# Mutations in a minibinder against a PAAR domain-containing protein

Target, a bacterial PAAR domain-containing protein: MPGIARTSTDAAQGIITGPGSRTVRANNKKVSIERDNVAGHGDSPHSAPRLTSNYSNSVFADGKKVAKSGTVATCGHTVSPGSSDVKVP

Starting binder, 89 residues: SLELKVVRVRSDGFYIAKLTGPSKEKEVALLFSRESVKNVERVIEEYVKGMLENYEEIKEVLGFNLSREEFEEALREAIEEVIEEFKEQ

This is the structural model for those sequences.
């Protein structure tokens, strides 16, 4: 089961910058949610990526699906590693 | 027909509440924290907005027959009750 994605910690090549969940943290980092920004890591489409698909289907924070290991960014990279102890479907 | 119950409080400070429909066979998790009680109305509006954006998927998963309006009303009431429970802890 994938680990929950965390801002300032997990990456789709570029680190997830947020904004993340306003209210919920995992491992003392804001939980990453739908459409979070990903740090630029090259030329377009890698210059300003956002999370876009393969979120959790069943876990929500602030009314948004949470991101997880394997969530896809618009650049095509996938989020890793995710939390080692907070797992989501 | 919708029920929301707190099922777990994690040591890293967030609450897991499970939303179930009439069959109680499937569930979705809504995450909250102590920050959620600081602005209850904002938390409710964020959840209502986000879950209505996913209404058809949630309806299929949970197996309820509520209209969008009925779902919104039920969700508001359920979240209010859960947040009030957090305040008492």
């Amino acid at each position: 089961m994938p680990g929950i994605a965390r801002t300032s910690t997990d990456a789709a090549q570029g680190i997830i910058t947020g904004p993340g969940s306003r209210t919920v943290r995992a491992n003392n980092k804001k939980v990453s949610i739908e459409r979070d920004n990903v740090a630029g890591h090259g030329d377009s489409p890698h210059s300003a990526p956002r999370l876009t698909s393969n979120y959790s289907n069943s876990v929500f924070a602030d009314g948004k699906k949470v991101a997880k290991s394997g969530t896809v960014a618009t650049c095509g990279h996938t989020v890793s590693p995710g939390s080692s102890d907070v797992k989501v479907p | 027909s919708l029920e929301l119950k707190v099922v777990r409080v994690r040591s890293d400070g967030f609450y897991i509440a499970k939303l179930t429909g009439p069959s109680k066979e499937k569930e979705v998790a809504l995450l909250f924290s102590r920050e959620s009680v600081k602005n209850v109305e904002r938390v409710i509006e964020e959840y209502v907005k986000g879950m209505l954006e996913n209404y058809e998927e949630i309806k299929e998963v949970l197996g309820f027959n509520l209209s969008r309006e009925e779902f919104e009303e039920a969700l508001r009431e359920a979240i209010e009750e859960v947040i009030e429970e957090f305040k008492e802890q």

The binder's third strand pairs with the target backbone at Ser58 and Phe60, while its second helix lies across target Arg22 and the stretch from Phe60 to Lys65. All structures and outcomes here are computed, and none has been measured. Each step mutates the template, the best design so far.

Step 1. Asparagine 54, which grazes target Phe60 and Lys65, changes to tyrosine, and glutamate 88, away from the interface, to serine. In the prediction, the pair seems to enhance affinity and becomes the template. Tyr54 rests against both target residues and hydrogen-bonds to target Glu34. Its longer reach probably explains the gain, since Ser88 makes no contact.

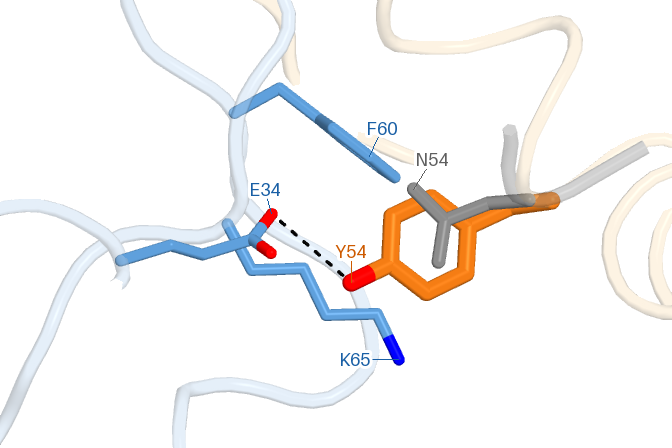
Asparagine 54 (gray) to tyrosine (orange), with target Glu34, Phe60 and Lys65 (blue). These views use one predicted model apiece and draw its polar contacts as dashes; the text goes by what most predictions agree on, which may be fewer bonds.

Step 2. The mutations are aspartate 12 to glutamate, phenylalanine 14 to tyrosine, glutamate 35 to lysine and tyrosine 47 to tryptophan. The old residues respectively touch target Asn27 (faintly), Val24, Thr23 and the Phe60 region. Once these are in the sequence, predicted affinity is far lower, with no reliable pose. Tryptophan may be too bulky and cannot reproduce the tyrosine's hydrogen bond to the target Phe60 backbone.

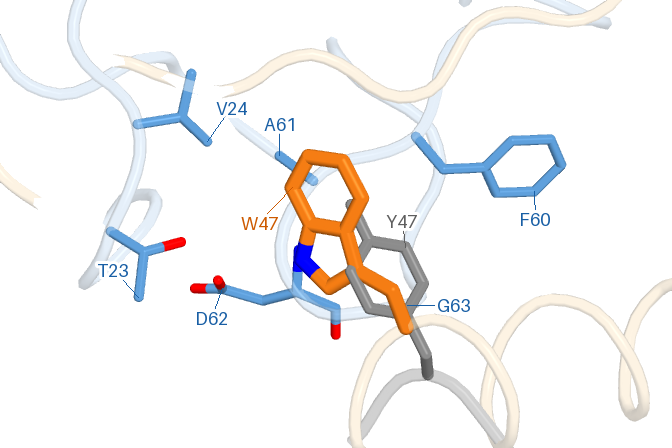
Tyrosine 47 to tryptophan, with target Thr23, Val24 and Phe60 to Gly63.

Step 3. Alanine 29, which pairs with the target backbone and touches target Val59, changes to lysine. Serine 23 to aspartate, glutamate 53 to aspartate and valine 61 to lysine alter positions without steady contacts. The model expects binding to rise, and all four are kept. Lys29 preserves the pairing and Lys61 brushes target Asn57 and Ser58, but these contacts do not explain the gain.

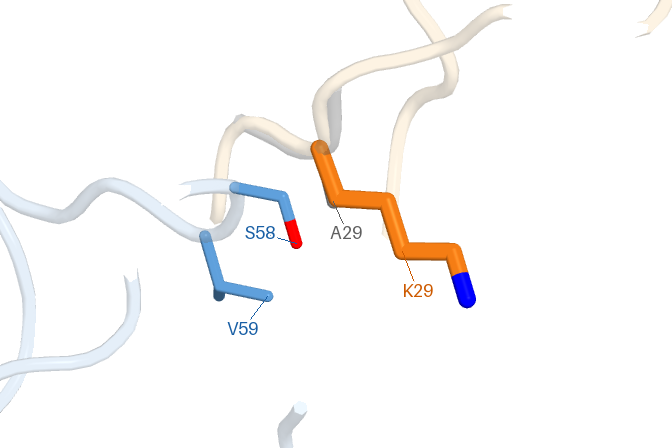
Alanine 29 to lysine, with target Ser58 and Val59.

Step 4. Tyrosine 54, against target Glu34, Phe60 and Lys65, changes to histidine, and noncontacting isoleucine 83 to leucine. With both in place, modelled binding is stronger, giving a new template. His54 retains the Glu34 hydrogen bond and touches Phe60 and Lys65. Binder Tyr47 gains contact with target Asp62, and binder Met51 with target Gly63, so the smaller ring may let the helix settle closer.

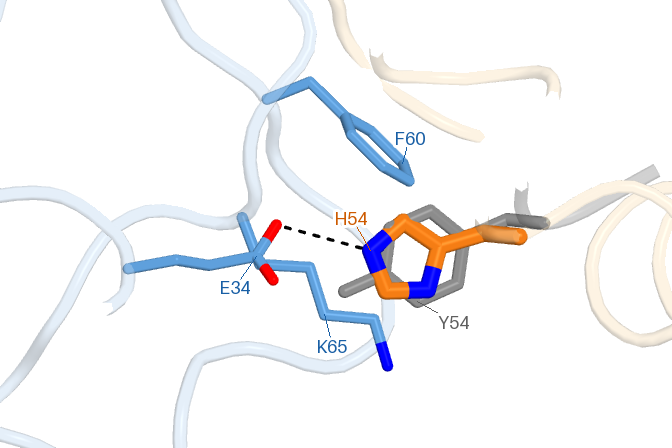
Tyrosine 54 to histidine, with target Glu34, Phe60 and Lys65.

Step 5. Arginine 42, beside the like-charged target Arg22, changes to methionine, and glutamate 57, salt-bridged to target Lys65, to arginine. When these are applied, predicted contact with the target weakens sharply, and no dependable pose emerges. Any relief at Arg22 is probably outweighed by placing a positive charge opposite Lys65.

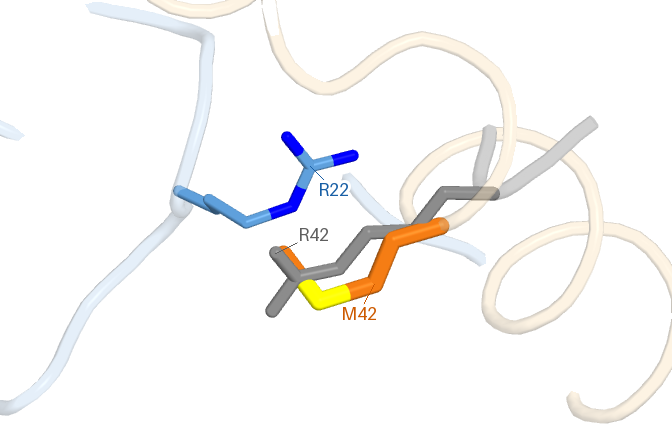
Arginine 42 to methionine, overlaid on the template pose, with target Arg22.

Step 6. Arginine 10 changes to tyrosine and glutamate 57 to histidine; the old residues form salt bridges with target Asp85 and Lys65, respectively. The variant is predicted to be less able to bind, so the template stays. Tyr10 leans on target Val86, His57 hydrogen-bonds to the target Asn57 backbone, and binder Asp53 pairs with target Lys64. These gains apparently fail to replace the original bridges and a lost contact between binder Leu31 and target Ala61.

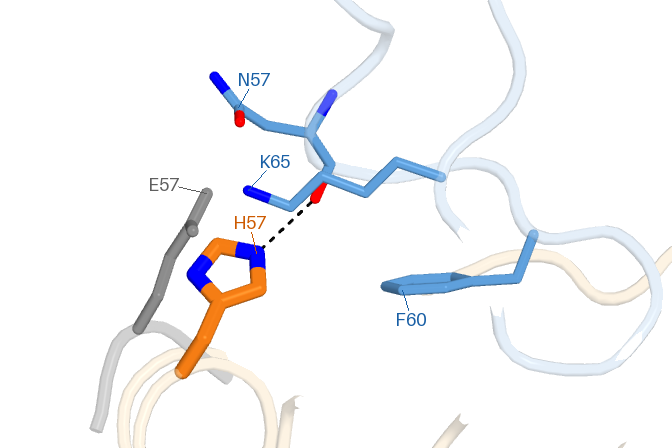
Glutamate 57 to histidine, with target Asn57, Phe60 and Lys65.

Step 7. Lysine 29 to histidine and leucine 31 to isoleucine alter the pairing strand, where Leu31 meets target Val24, Val59 and Ala61. Glutamate 35 to aspartate and glutamate 57 to arginine alter contacts with target Thr23 and Lys65. The set seems to diminish predicted affinity greatly, leaving the pose uncertain. Isoleucine branches near the backbone and may fit poorly, though Arg57 is again a suspect.

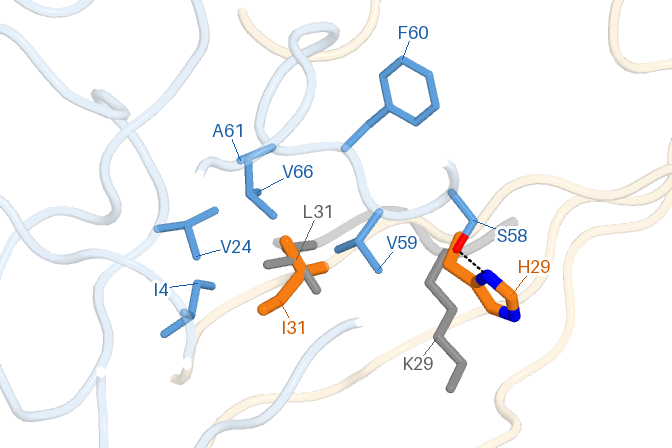
Leucine 31 to isoleucine and lysine 29 to histidine, with target Val24 and Ser58 to Ala61.

Step 8. Serine 33, hydrogen-bonded to the target Thr23 backbone, changes to aspartate, and glycine 50, just reaching target Gly63, to arginine. Expected affinity is then much lower, and the binder cannot be placed reliably. Aspartate lacks serine's hydrogen-bond donor, and arginine may crowd the helix against the target.

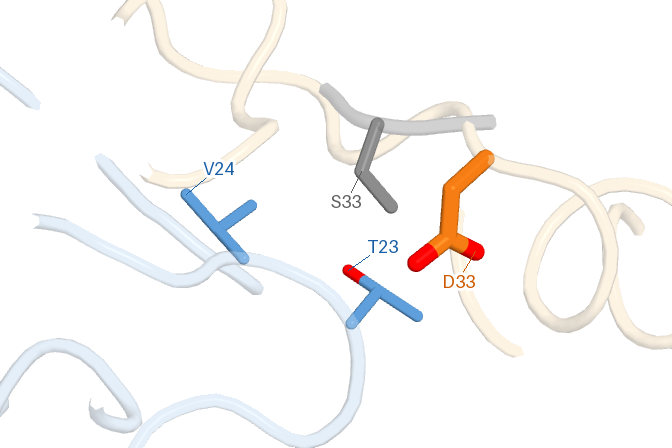
Serine 33 to aspartate, overlaid on the template pose, with target Thr23 and Val24.

Step 9. The mutations are leucine 30 to valine, phenylalanine 32 to methionine, glutamate 35 to serine and tyrosine 47 to phenylalanine. The first two old residues skim target Phe60 and Val24, Glu35 touches target Thr23, and Tyr47 bonds to the target Phe60 backbone. The model expects binding to fall steeply. The pose shifts, taking Phe47 to target Ser58 and Pro89, while Met32 and Ser35 lose contact. The missing tyrosine hydroxyl may have anchored the helix.

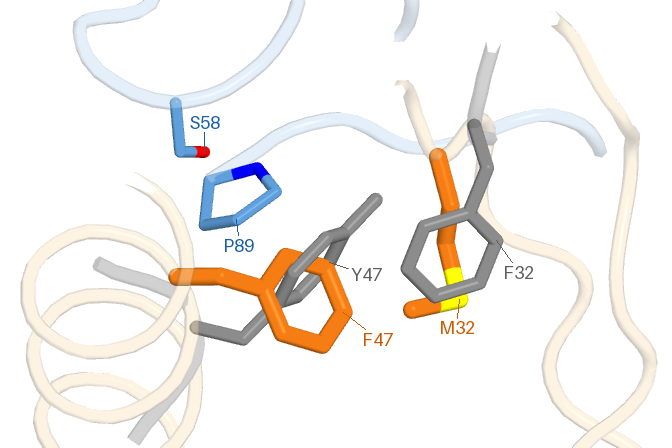
Tyrosine 47 to phenylalanine and phenylalanine 32 to methionine, with the template overlaid on the variant pose, beside target Ser58 and Pro89.

Step 10. The second helix receives arginine 42 to lysine, glutamate 46 to glutamine, tyrosine 47 to lysine and glutamate 57 to isoleucine. Arg42 adjoins target Arg22, Glu46 and Glu57 form salt bridges with target Arg22 and Lys65, and Tyr47 covers target Phe60 to Gly63. Modelled binding is far weaker than for the template, without a settled pose. Losing both acids and the aromatic ring plausibly strips the helix of its grip.

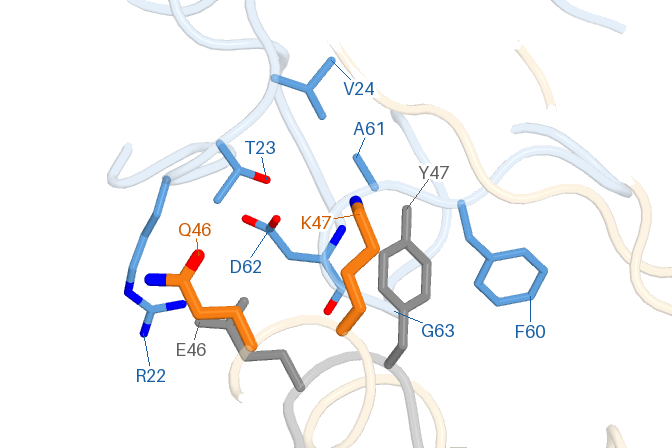
Tyrosine 47 to lysine and glutamate 46 to glutamine, with target Arg22 and Phe60 to Gly63.

Step 11. Glutamate 35, against target Thr23, changes to isoleucine, and methionine 51, against target Phe60 and Gly63, to serine. Computed contact with the target weakens severely, and the placement is doubtful. Serine is likely too short and polar to cover Phe60, although Ile35 may contribute.

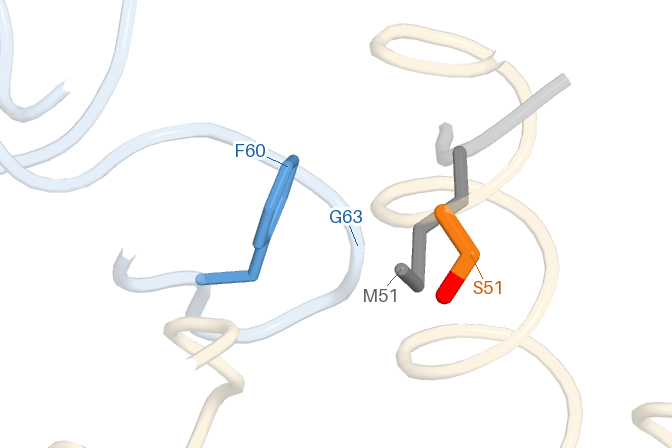
Methionine 51 to serine, overlaid on the template pose, with target Phe60 and Gly63.

Step 12. The mutations are aspartate 12 to phenylalanine, phenylalanine 14 to glutamate, phenylalanine 32 to histidine and glutamate 57 to arginine. Asp12 has no steady partner, Phe14 covers target Val24 and Val86, Phe32 grazes that Val24, and Glu57 pairs with target Lys65. The variant is predicted to be much less able to bind and has no trustworthy pose. A charge against the valines and repulsion at Lys65 could both be responsible.

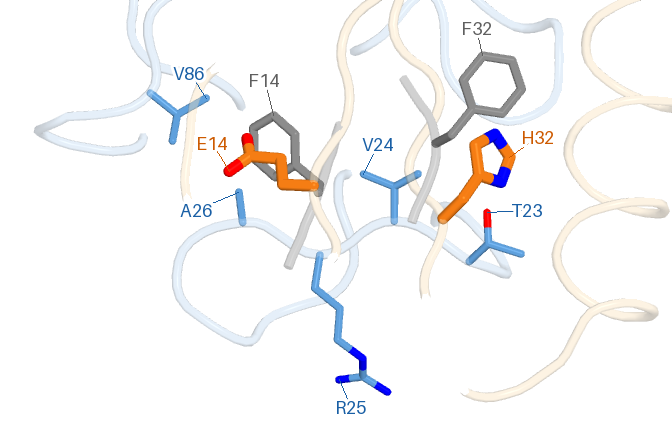
Phenylalanine 14 to glutamate and phenylalanine 32 to histidine, overlaid on the template pose, with target Thr23 to Ala26 and Val86.

Step 13. Phenylalanine 14 to tyrosine, phenylalanine 32 to leucine and serine 36 to asparagine alter residues facing target Thr23, Val24 and Val86. Isoleucine 58, against target Phe60, changes to valine. Together they seem to diminish modelled affinity markedly, and no clear pose remains. Tyr14 also appears in step 2, so its hydroxyl may suit the valines poorly, but it is never tested alone.

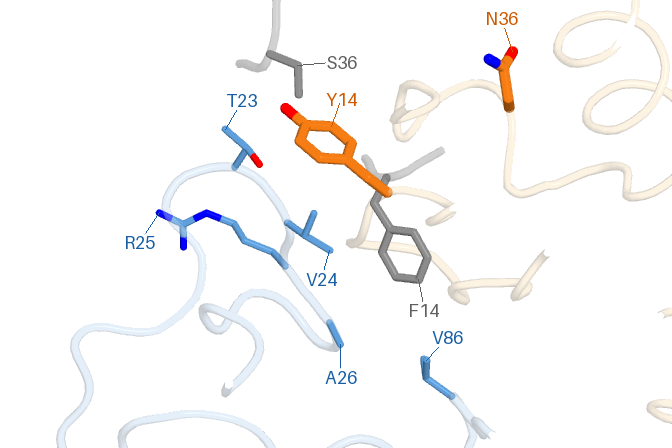
Phenylalanine 14 to tyrosine and serine 36 to asparagine, with target Thr23 to Ala26 and Val86.

Step 14. The mutations are arginine 10 to isoleucine, glutamate 27 to arginine, lysine 29 to leucine and histidine 54 to tyrosine. The old residues respectively meet target Asp85, Ser58 (lightly), the paired backbone and Glu34. Predicted affinity is far lower, with the binder's position unresolved. Tyr54 is accommodated in earlier templates, so suspicion falls on the others, including the loss of the Asp85 salt bridge.

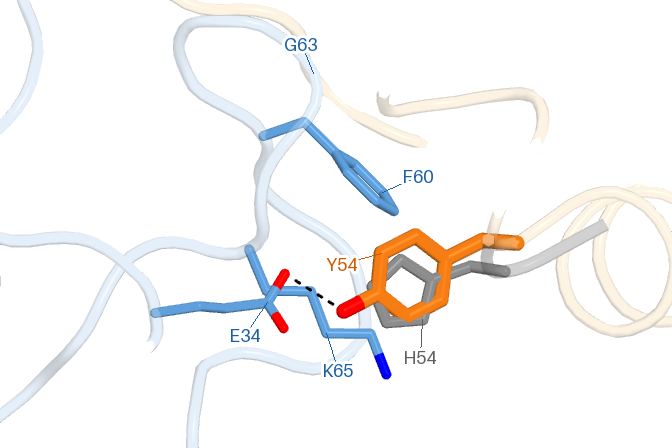
Histidine 54 to tyrosine, with target Glu34, Phe60, Gly63 and Lys65.

Step 15. Lysine 29, paired with the backbone of target Ser58 and Phe60, changes to methionine, and histidine 54, bonded to target Glu34, to proline. The model expects binding to fall drastically and finds no convincing pose. Methionine can still pair through its backbone, making proline the likelier cause, since it disrupts helices and cannot donate a hydrogen bond to Glu34.

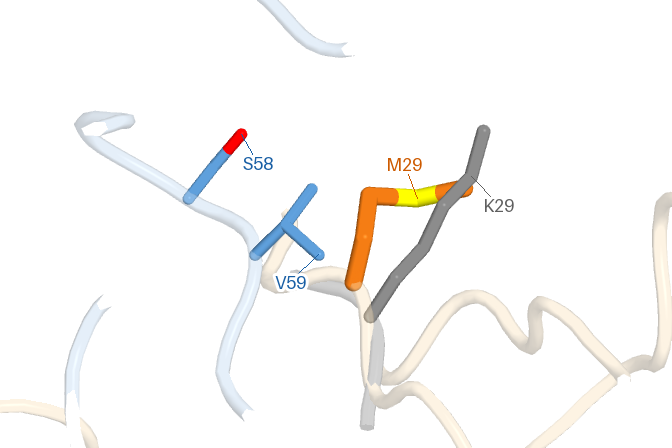
Lysine 29 to methionine, with target Ser58 and Val59.

Step 16. Phenylalanine 14, on target Val24 and Val86, and glycine 50, near target Gly63, both change to lysine. With these in place, computed binding is far weaker, and the pose is indeterminate. Lysine probably replaces the nonpolar ring poorly and, like arginine in step 8, may be too large at position 50.

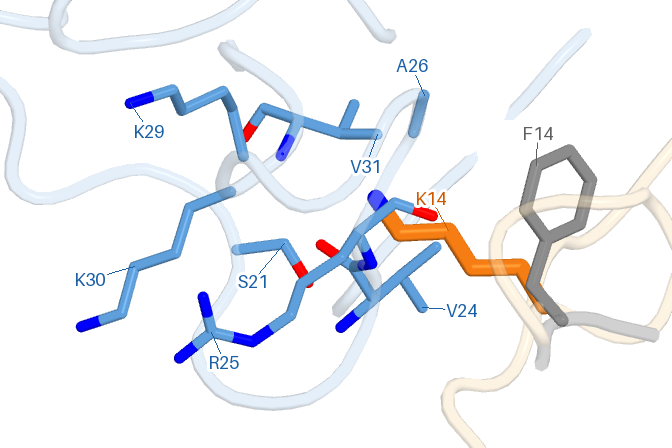
Phenylalanine 14 to lysine, overlaid on the template pose, with target Val24, Arg25 and Ala26.

The best design is that of step 4, which also inherits the mutations of steps 1 and 3, with histidine superseding tyrosine at position 54. Its interface is confidently modelled, and it is predicted to bind far better than the starting design.

Final binder: SLELKVVRVRSDGFYIAKLTGPDKEKEVKLLFSRESVKNVERVIEEYVKGMLDHYEEIKEKLGFNLSREEFEEALREAIEEVLEEFKSQ

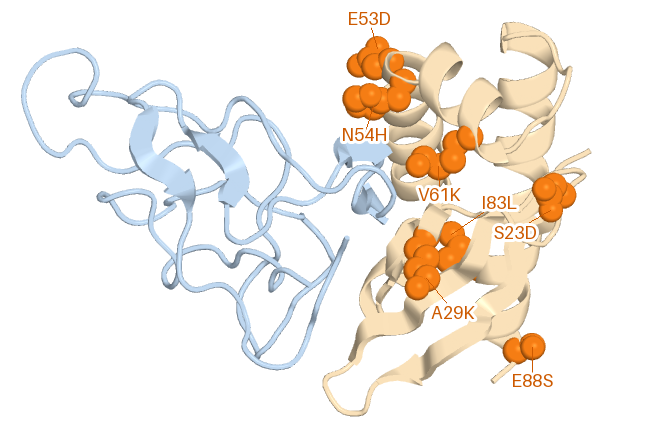
The final complex, with the target pale blue, the binder pale orange and side chains that differ from the start as orange spheres.

For this target, the predictions favor a binder strand that pairs with Ser58 and Phe60 through positions 29 and 31, with binder Leu31 and Phe14 covering the target's valines and binder Ser33 bonding to the Thr23 backbone. On the helix, they favor tyrosine at 47, nonpolar side chains at 51 and 58 against target Phe60, glycine at 50, and a hydrogen-bonding ring at 54, preferably histidine, toward target Glu34. Binder Arg10, Glu46 and Glu57 complement target Asp85, Arg22 and Lys65. Because mutations come in groups, each individual preference remains an inference. The predictions argue against a positive charge at 57, polar or charged groups at 14, long side chains at 50, replacement of Tyr47 and proline within the helix.